# Side-chain substitutions in a minibinder against a DjlA domain protein

A lone tryptophan sits among the leucines and lysines of a mostly helical site on our target, the co-chaperone DjlA N-terminal domain-containing protein from Bacteroidota.

Target sequence: MNTAQNTGITFYQNLGKLFYAIAASDKIVRKSEYDSLRKIVKTEWLNVDDIEDEFGVDASFQIEIVFDWLDYEELSAEECFIQFETFYKEHKSRFTQRLKQLIWTTANAIAGAFSGKNKSELMMLGRLKLIFEKQ

Starting 88-residue minibinder: SNVELLELTGELDDDPEAEKESLQELIRDYYEANAEEDGGRLYRVFARQVVDEEAGYATYYLAVVPEGGLTEEEARAEAEAAFAEAEQ

Predicted structure:
Amino acid sequence: MNTAQNTGITFYQNLGKLFYAIAASDKIVRKSEYDSLRKIVKTEWLNVDDIEDEFGVDASFQIEIVFDWLDYEELSAEECFIQFETFYKEHKSRFTQRLKQLIWTTANAIAGAFSGKNKSELMMLGRLKLIFEKQ
Amino acid sequence: SNVELLELTGELDDDPEAEKESLQELIRDYYEANAEEDGGRLYRVFARQVVDEEAGYATYYLAVVPEGGLTEEEARAEAEAAFAEAEQ
């Protein structure tokens, strides 16, 4: 695995952290949220770029692999959001307007998959909006 | 009061009025999408920005006020009271 592949894979892994943080913001990841993520990865994220893992699988699947791992380990949503934010600040030029829009649409779909109000998810969406709207 | 207050802080934006309106719309859309949980209850959303130019941050207060029995002016008064308390 070369450096470009590793960096590209890391990008999708940090998206997994973000989406997990939104879904797990109230400490419970619901099946509807997970199913929504899986569908969106297959329909919207596949082939966003040509980066593949060491087995020739599209790097975008790292989103759901990392999400599933974080959910299994029940890691802190707050820590995962901070890790995404740190990655974003260090790699801002990699986040094109097109990618930010796709990330935003995905984040909202995950939050909307939960039936019922979830203030924690709303706060995470608001924090993401503030991060993305800054220059 | 029945006002739900949200507080978000972020780096100061080039267009802070647009950012405030964007957050207000996000909160409004979220409550509308989840109205079924509250038996179809409707909400008004008000926003205020407090800028710390020296530090380079803005704080956004978002007040969610149930509509039941209130005019827009009455709901705004509830939001303003919540904002004033939070800013102290």

All structures and binding outcomes here are computed estimates, and none has been measured. Each candidate is made from, and compared with, the baseline, meaning the best design so far.

## 1. Position 23

We begin with glutamate in place of Leu23, which rests against target Leu130 from the binder's first helix. For this variant, the predicted strength of binding shrinks. No reliable bound arrangement emerges, probably because a carboxylate is costly to bury against a leucine.

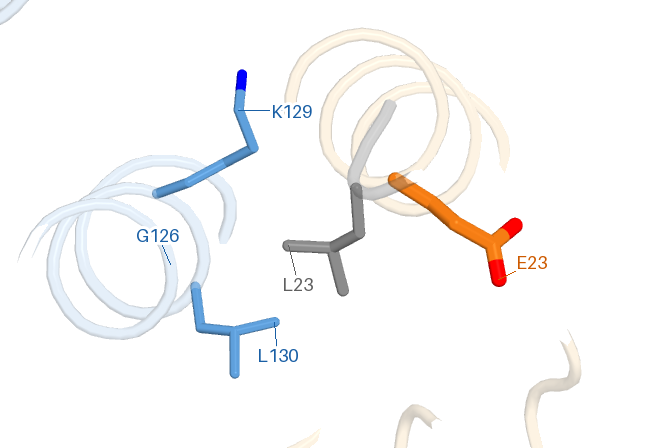
Glutamate (orange) in place of binder Leu23 (gray), overlaid on the earlier pose, with target Gly126, Lys129 and Leu130 in blue. Each close-up shows one of several predicted models, with close polar atoms joined by dashes; the description keeps to bonds found in a majority of the models.

## 2. Position 38

Glutamate in place of Asp38 lengthens a side chain that forms a salt bridge with target Lys117. This form of the binder is predicted to grip the target about as tightly. Glu38 finds no lasting partner, and binder Tyr30 and Asn34 lose their respective contacts with target Asn118 and Lys117. The contacts do not explain why this costs so little. The baseline keeps Asp38.

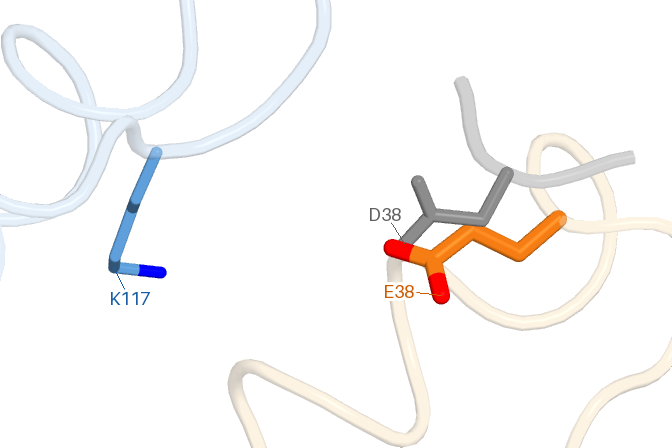
Glutamate in place of binder Asp38, with target Lys117.

## 3. Positions 4 and 31

This candidate has glycine in place of Glu4, a strand residue lying against target Lys119, and serine in place of Tyr31, a helix residue against target Lys117. It is expected to bind less avidly than the baseline. Its placement is uncertain. Both substitutions remove surface that met a lysine, and glycine may loosen the strand, so either could be responsible.

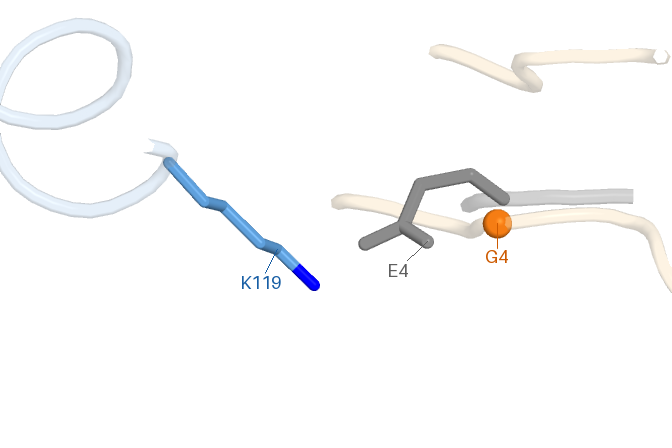
Glycine in place of binder Glu4, overlaid on the earlier pose, with target Lys119.

## 4. Position 22

Lysine in place of Ser22 removes a hydroxyl on the helix that hydrogen-bonds to target Lys129 and Glu133. The computed strength of binding falls. The complex cannot be modelled with confidence, but a long cation plausibly crowds this spot and repels Lys129.

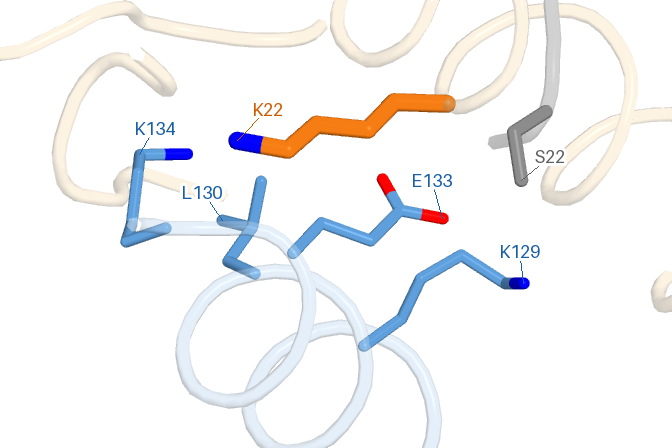
Lysine in place of binder Ser22, overlaid on the earlier pose, with target Lys129, Leu130, Glu133 and Lys134.

## 5. Positions 6 and 57

Next come tyrosine in place of Leu6, which touches target Lys119, Leu122 and Met123 from the first strand, and threonine in place of Tyr57, a third-strand residue with no regular target contact. This form is predicted to grip more tightly, and both substitutions enter the baseline. Tyr6 keeps the leucine's partners, while Thr57 stays out of the interface. A broader ring covering that nonpolar patch is the likelier explanation, though neither change is tested alone.

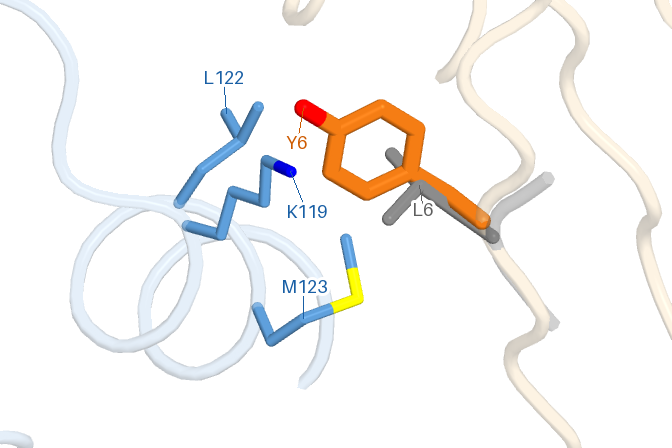
Tyrosine in place of binder Leu6, with target Lys119, Leu122 and Met123.

## 6. Position 11

Isoleucine in place of Glu11 alters a strand residue whose backbone hydrogen-bonds to target Lys134. The binder with Ile11 is expected to bind less avidly than the baseline. Isoleucine merely leans on that lysine, and binder Ser22 loses its bond to target Lys129. Nonpolar contact seems a poor exchange for an acid near a positive charge.

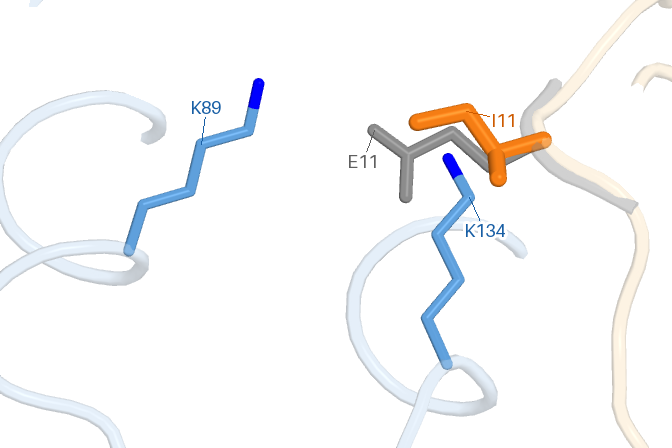
Isoleucine in place of binder Glu11, with target Lys89 and Lys134.

## 7. Positions 6 and 13

Here we have isoleucine in place of Tyr6, which covers target Lys119, Leu122 and Met123, and tyrosine in place of Asp13, a loop residue grazing target Glu133 and Lys134. Predicted binding strength drops. Ile6 hardly reaches its partners, while Tyr13 settles against Lys134. Lost packing at position 6 may outweigh that gain, although Tyr13 could also be unfavorable.

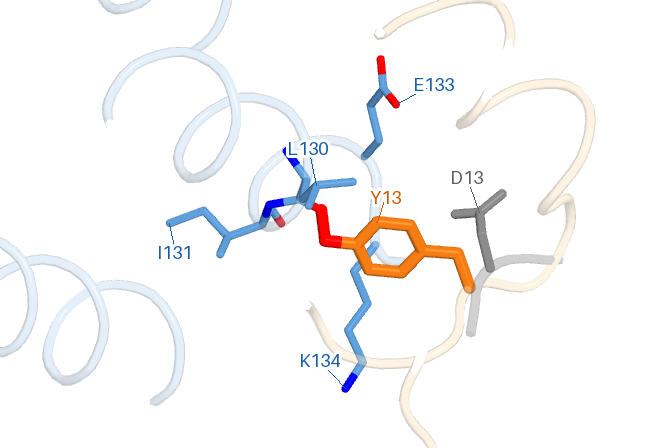
Tyrosine in place of binder Asp13, with target Leu130, Ile131, Glu133 and Lys134.

## 8. Position 13

Glutamate in place of Asp13 extends the acid that brushes target Glu133 and Lys134. The Glu13 form grips less tightly in the prediction. Yet it lies against Lys134 and hydrogen-bonds to its backbone, so the contacts do not account for the result. Perhaps the longer acid feels more repulsion from Glu133.

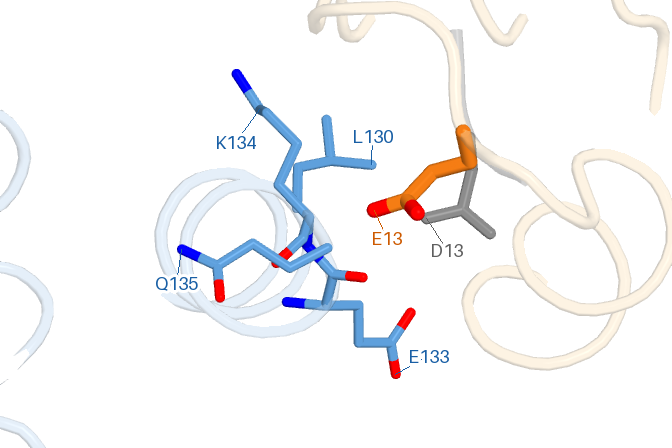
Glutamate in place of binder Asp13, with target Leu130, Glu133, Lys134 and Gln135.

## 9. Positions 22 and 34

This candidate carries arginine in place of Ser22, the partner of target Lys129 and Glu133, and tyrosine in place of Asn34, which touches target Lys117. It is expected to bind far less avidly than the baseline. No dependable pose results. Arginine may share the size and charge problem suggested by lysine at 22, but Tyr34 could contribute too.

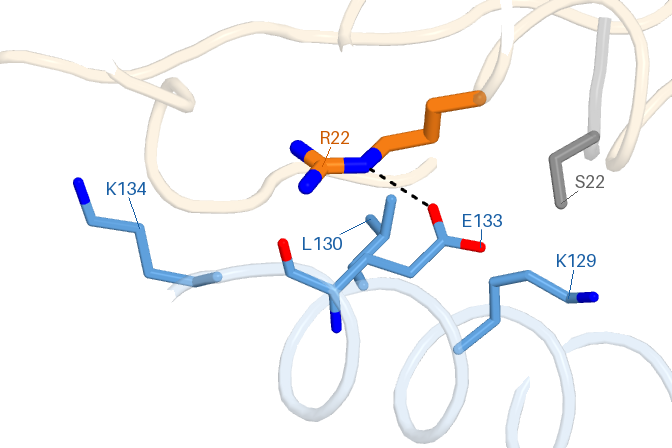
Arginine in place of binder Ser22, with target Lys129, Leu130, Glu133 and Lys134.

## 10. Positions 8 and 11

The first strand takes serine in place of Leu8, which sits on target Met123 and Gly126, and glutamine in place of Glu11, whose backbone bonds to target Lys134. Modelled binding strength declines. Ser8 only skims target Met123 and Arg127, and Gln11 scarcely meets Lys134. The binder shifts, parting its Leu26 from target Leu125 and its Tyr30 from the target's Asn118 backbone. Lost hydrophobic bulk, lost charge or both may unseat the strand.

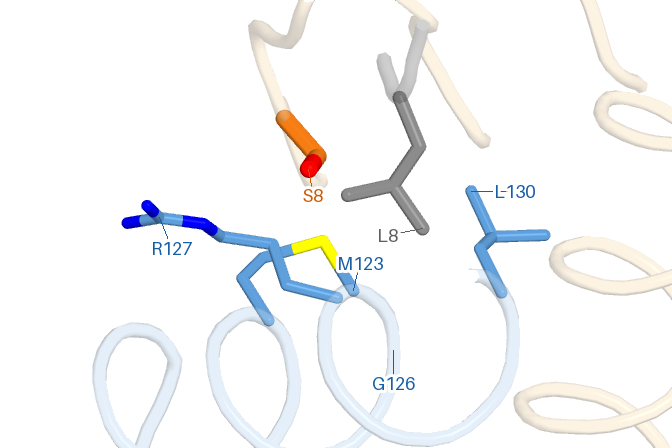
Serine in place of binder Leu8, with target Met123, Gly126, Arg127 and Leu130.

## 11. Position 23

Proline in place of Leu23 changes the helix residue facing target Leu130. This form is predicted to grip far less tightly. There is no trustworthy pose to inspect, but proline lacks the amide hydrogen a helix needs, so it probably distorts the main binding helix as well as removing the leucine's contact.

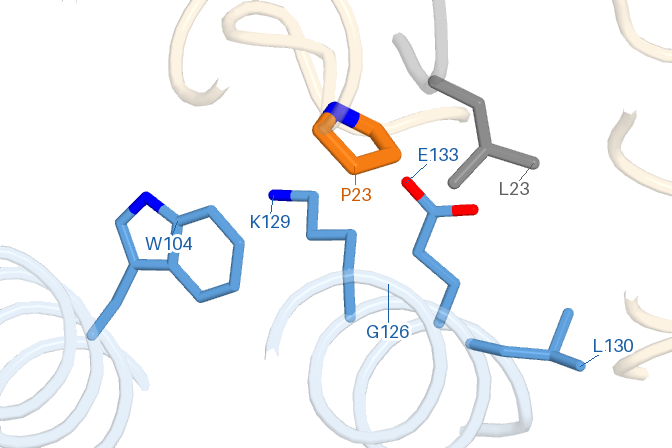
Proline in place of binder Leu23, with target Trp104, Gly126, Lys129, Leu130 and Glu133.

## 12. Position 4

Methionine goes in place of Glu4, which in the current baseline forms a salt bridge with target Lys119. The binder with Met4 is expected to bind less avidly. Methionine makes no persistent contact and the binder docks differently, suggesting that the charge pair helps set its orientation.

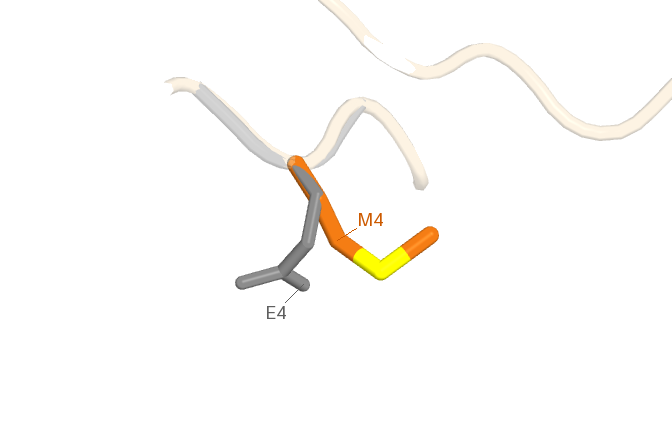
Methionine in place of binder Glu4, with the old binder overlaid on the new pose and no target residue near enough to draw.

## 13. Position 34

Lysine in place of Asn34 changes a helix residue resting on target Lys117. For this variant, the computed strength of binding shrinks. Lys34 has no stable partner, and the binder shifts, again losing contact with target Leu125 and the bond to the Asn118 backbone. Repulsion between the lysines is a reasonable guess.

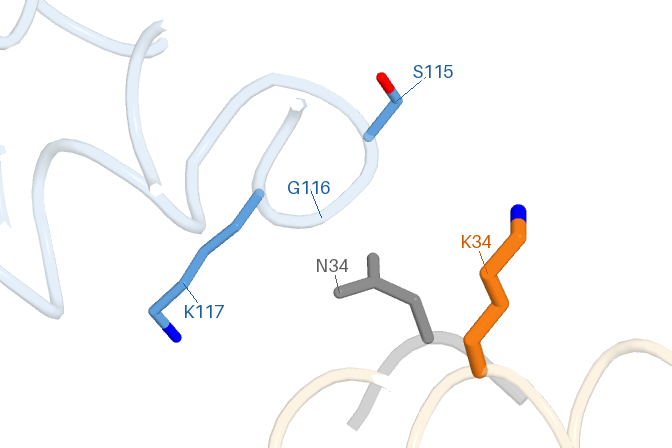
Lysine in place of binder Asn34, with target Ser115, Gly116 and Lys117.

## 14. Position 13

Serine in place of Asp13 alters the loop's glancing contact with target Glu133 and Lys134. The Ser13 form is predicted to grip more tightly and becomes the baseline. Serine only grazes Lys134, so no new contact explains the gain. Removing a negative charge near Glu133 may help, which would also fit the result with glutamate here.

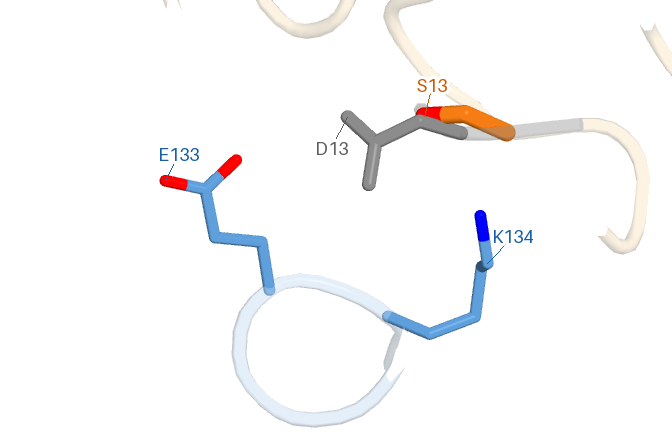
Serine in place of binder Asp13, with target Glu133 and Lys134.

## 15. Position 4

Glutamine in place of Glu4 puts an amide where an acid pairs with target Lys119. This binder is expected to bind far less avidly than the baseline. Gln4 hydrogen-bonds to Lys119, and binder Asp14 now touches target Gln135. However, binder Leu5 loses its backbone bond to Lys119, Tyr31 leaves target Lys117, and Glu37 loses its bond to target Gly116. Since the shape is nearly unchanged, the charge appears to be what matters.

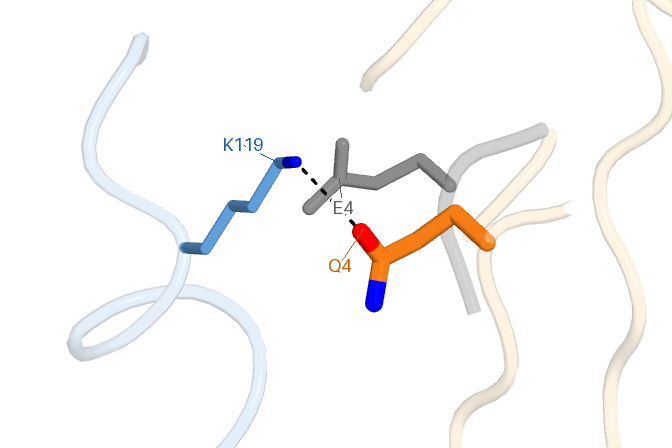
Glutamine in place of binder Glu4, with target Lys119.

## 16. Position 37

Proline goes in place of Glu37, which, late in the helix, hydrogen-bonds to target Ser115 and the Gly116 backbone while resting on that glycine. Predicted binding strength falls. Pro37 does not engage the target, and both the binder's Asp38 salt bridge and its Leu5 backbone bond disappear. Proline cannot replace the acid's hydrogen bonds and may bend the helix end.

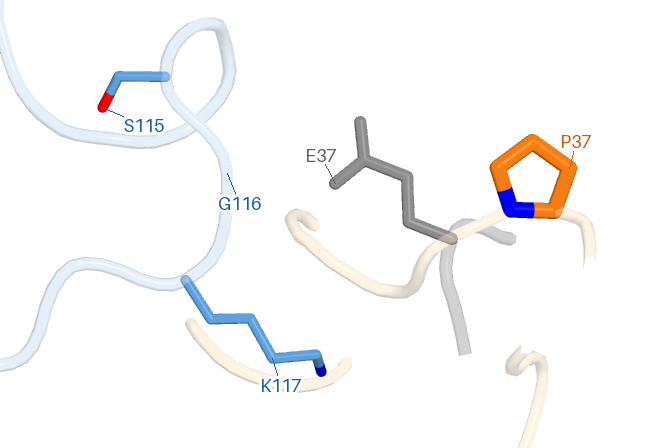
Proline in place of binder Glu37, with target Ser115, Gly116 and Lys117.

## 17. Positions 19 and 23

The helix takes aspartate in place of Glu19, which touches target Leu130 and pairs with Lys134 near the like-charged Glu133, and threonine in place of Leu23, now against target Gly126 and Leu130. This form is modelled to grip less tightly. Both residues still reach Leu130, but Asp19 loses the salt bridge while staying near Glu133, and Thr23 leaves Gly126. Hydrogen bonds from binder Glu11 to Lys134 and Ser22 to Lys129 also go. Either side chain may simply be too short.

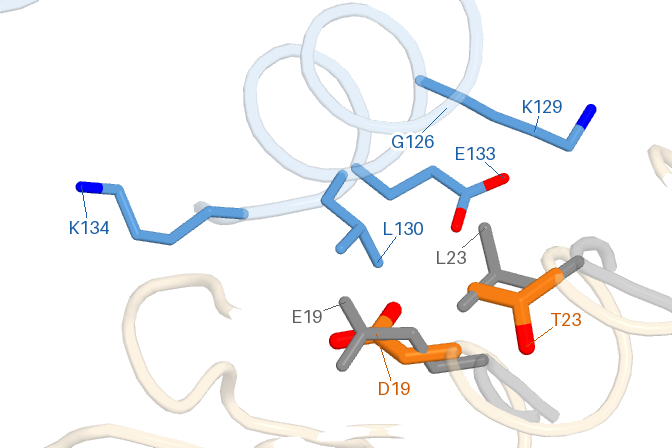
Aspartate in place of binder Glu19 and threonine in place of Leu23, with target Gly126, Lys129, Leu130, Glu133 and Lys134.

## 18. Position 27

Phenylalanine in place of Ile27 enlarges a helix residue lying against target Leu122. The binder with Phe27 is expected to bind more avidly than the baseline, and the substitution is kept. The ring meets the same leucine and presumably covers it more fully, enough to offset the loss of binder Leu5's backbone bond to target Lys119.

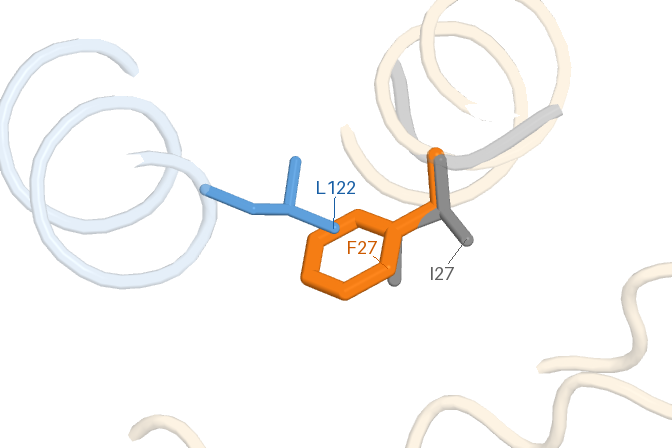
Phenylalanine in place of binder Ile27, with target Leu122.

## What the predictions favor

Candidate 18 is the best overall, carrying Tyr6, Ser13, Phe27 and Thr57. Its interface is confidently modelled, and its predicted binding is far better than that of the start.

Final sequence: SNVELYELTGELSDDPEAEKESLQELFRDYYEANAEEDGGRLYRVFARQVVDEEAGTATYYLAVVPEGGLTEEEARAEAEAAFAEAEQ

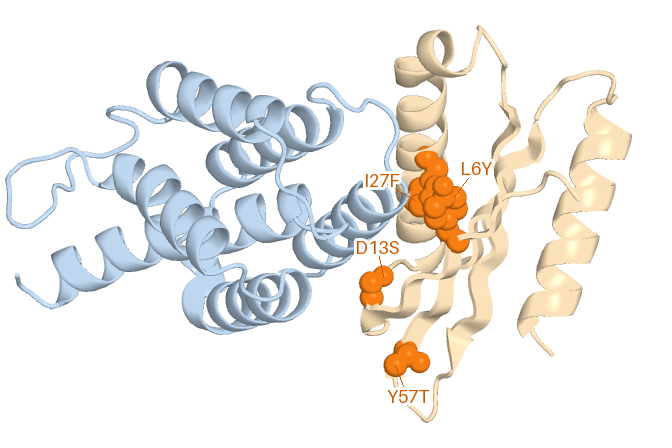
The final complex, with the target pale blue, the binder pale orange and side chains that differ from the start as orange spheres.

The predictions favor a hydrophobic center over the target helix that bears Leu122, Met123, Gly126 and Leu130. Aromatic rings suit binder position 27 and probably 6, while leucine suits 23 and probably 8. Binder Leu26, which reaches target Trp104, also belongs to this surface with Tyr30 and Tyr60, though none of these is varied.

Around that center, they favor acids facing the target's lysines: most clearly Glu4 for Lys119, then Glu11 for Lys89 and Lys134, and probably Glu19 for Lys134. Small, neutral serine suits positions 13 and 22, near target Glu133. Binder Tyr31, Asn34 and Glu37 meet the target loop around Lys117, where position 38 tolerates either acid.

They disfavor neutralizing position 4, placing a positive charge at 22 or 34, shrinking or charging the central hydrophobic residues, and putting proline in the binding helix.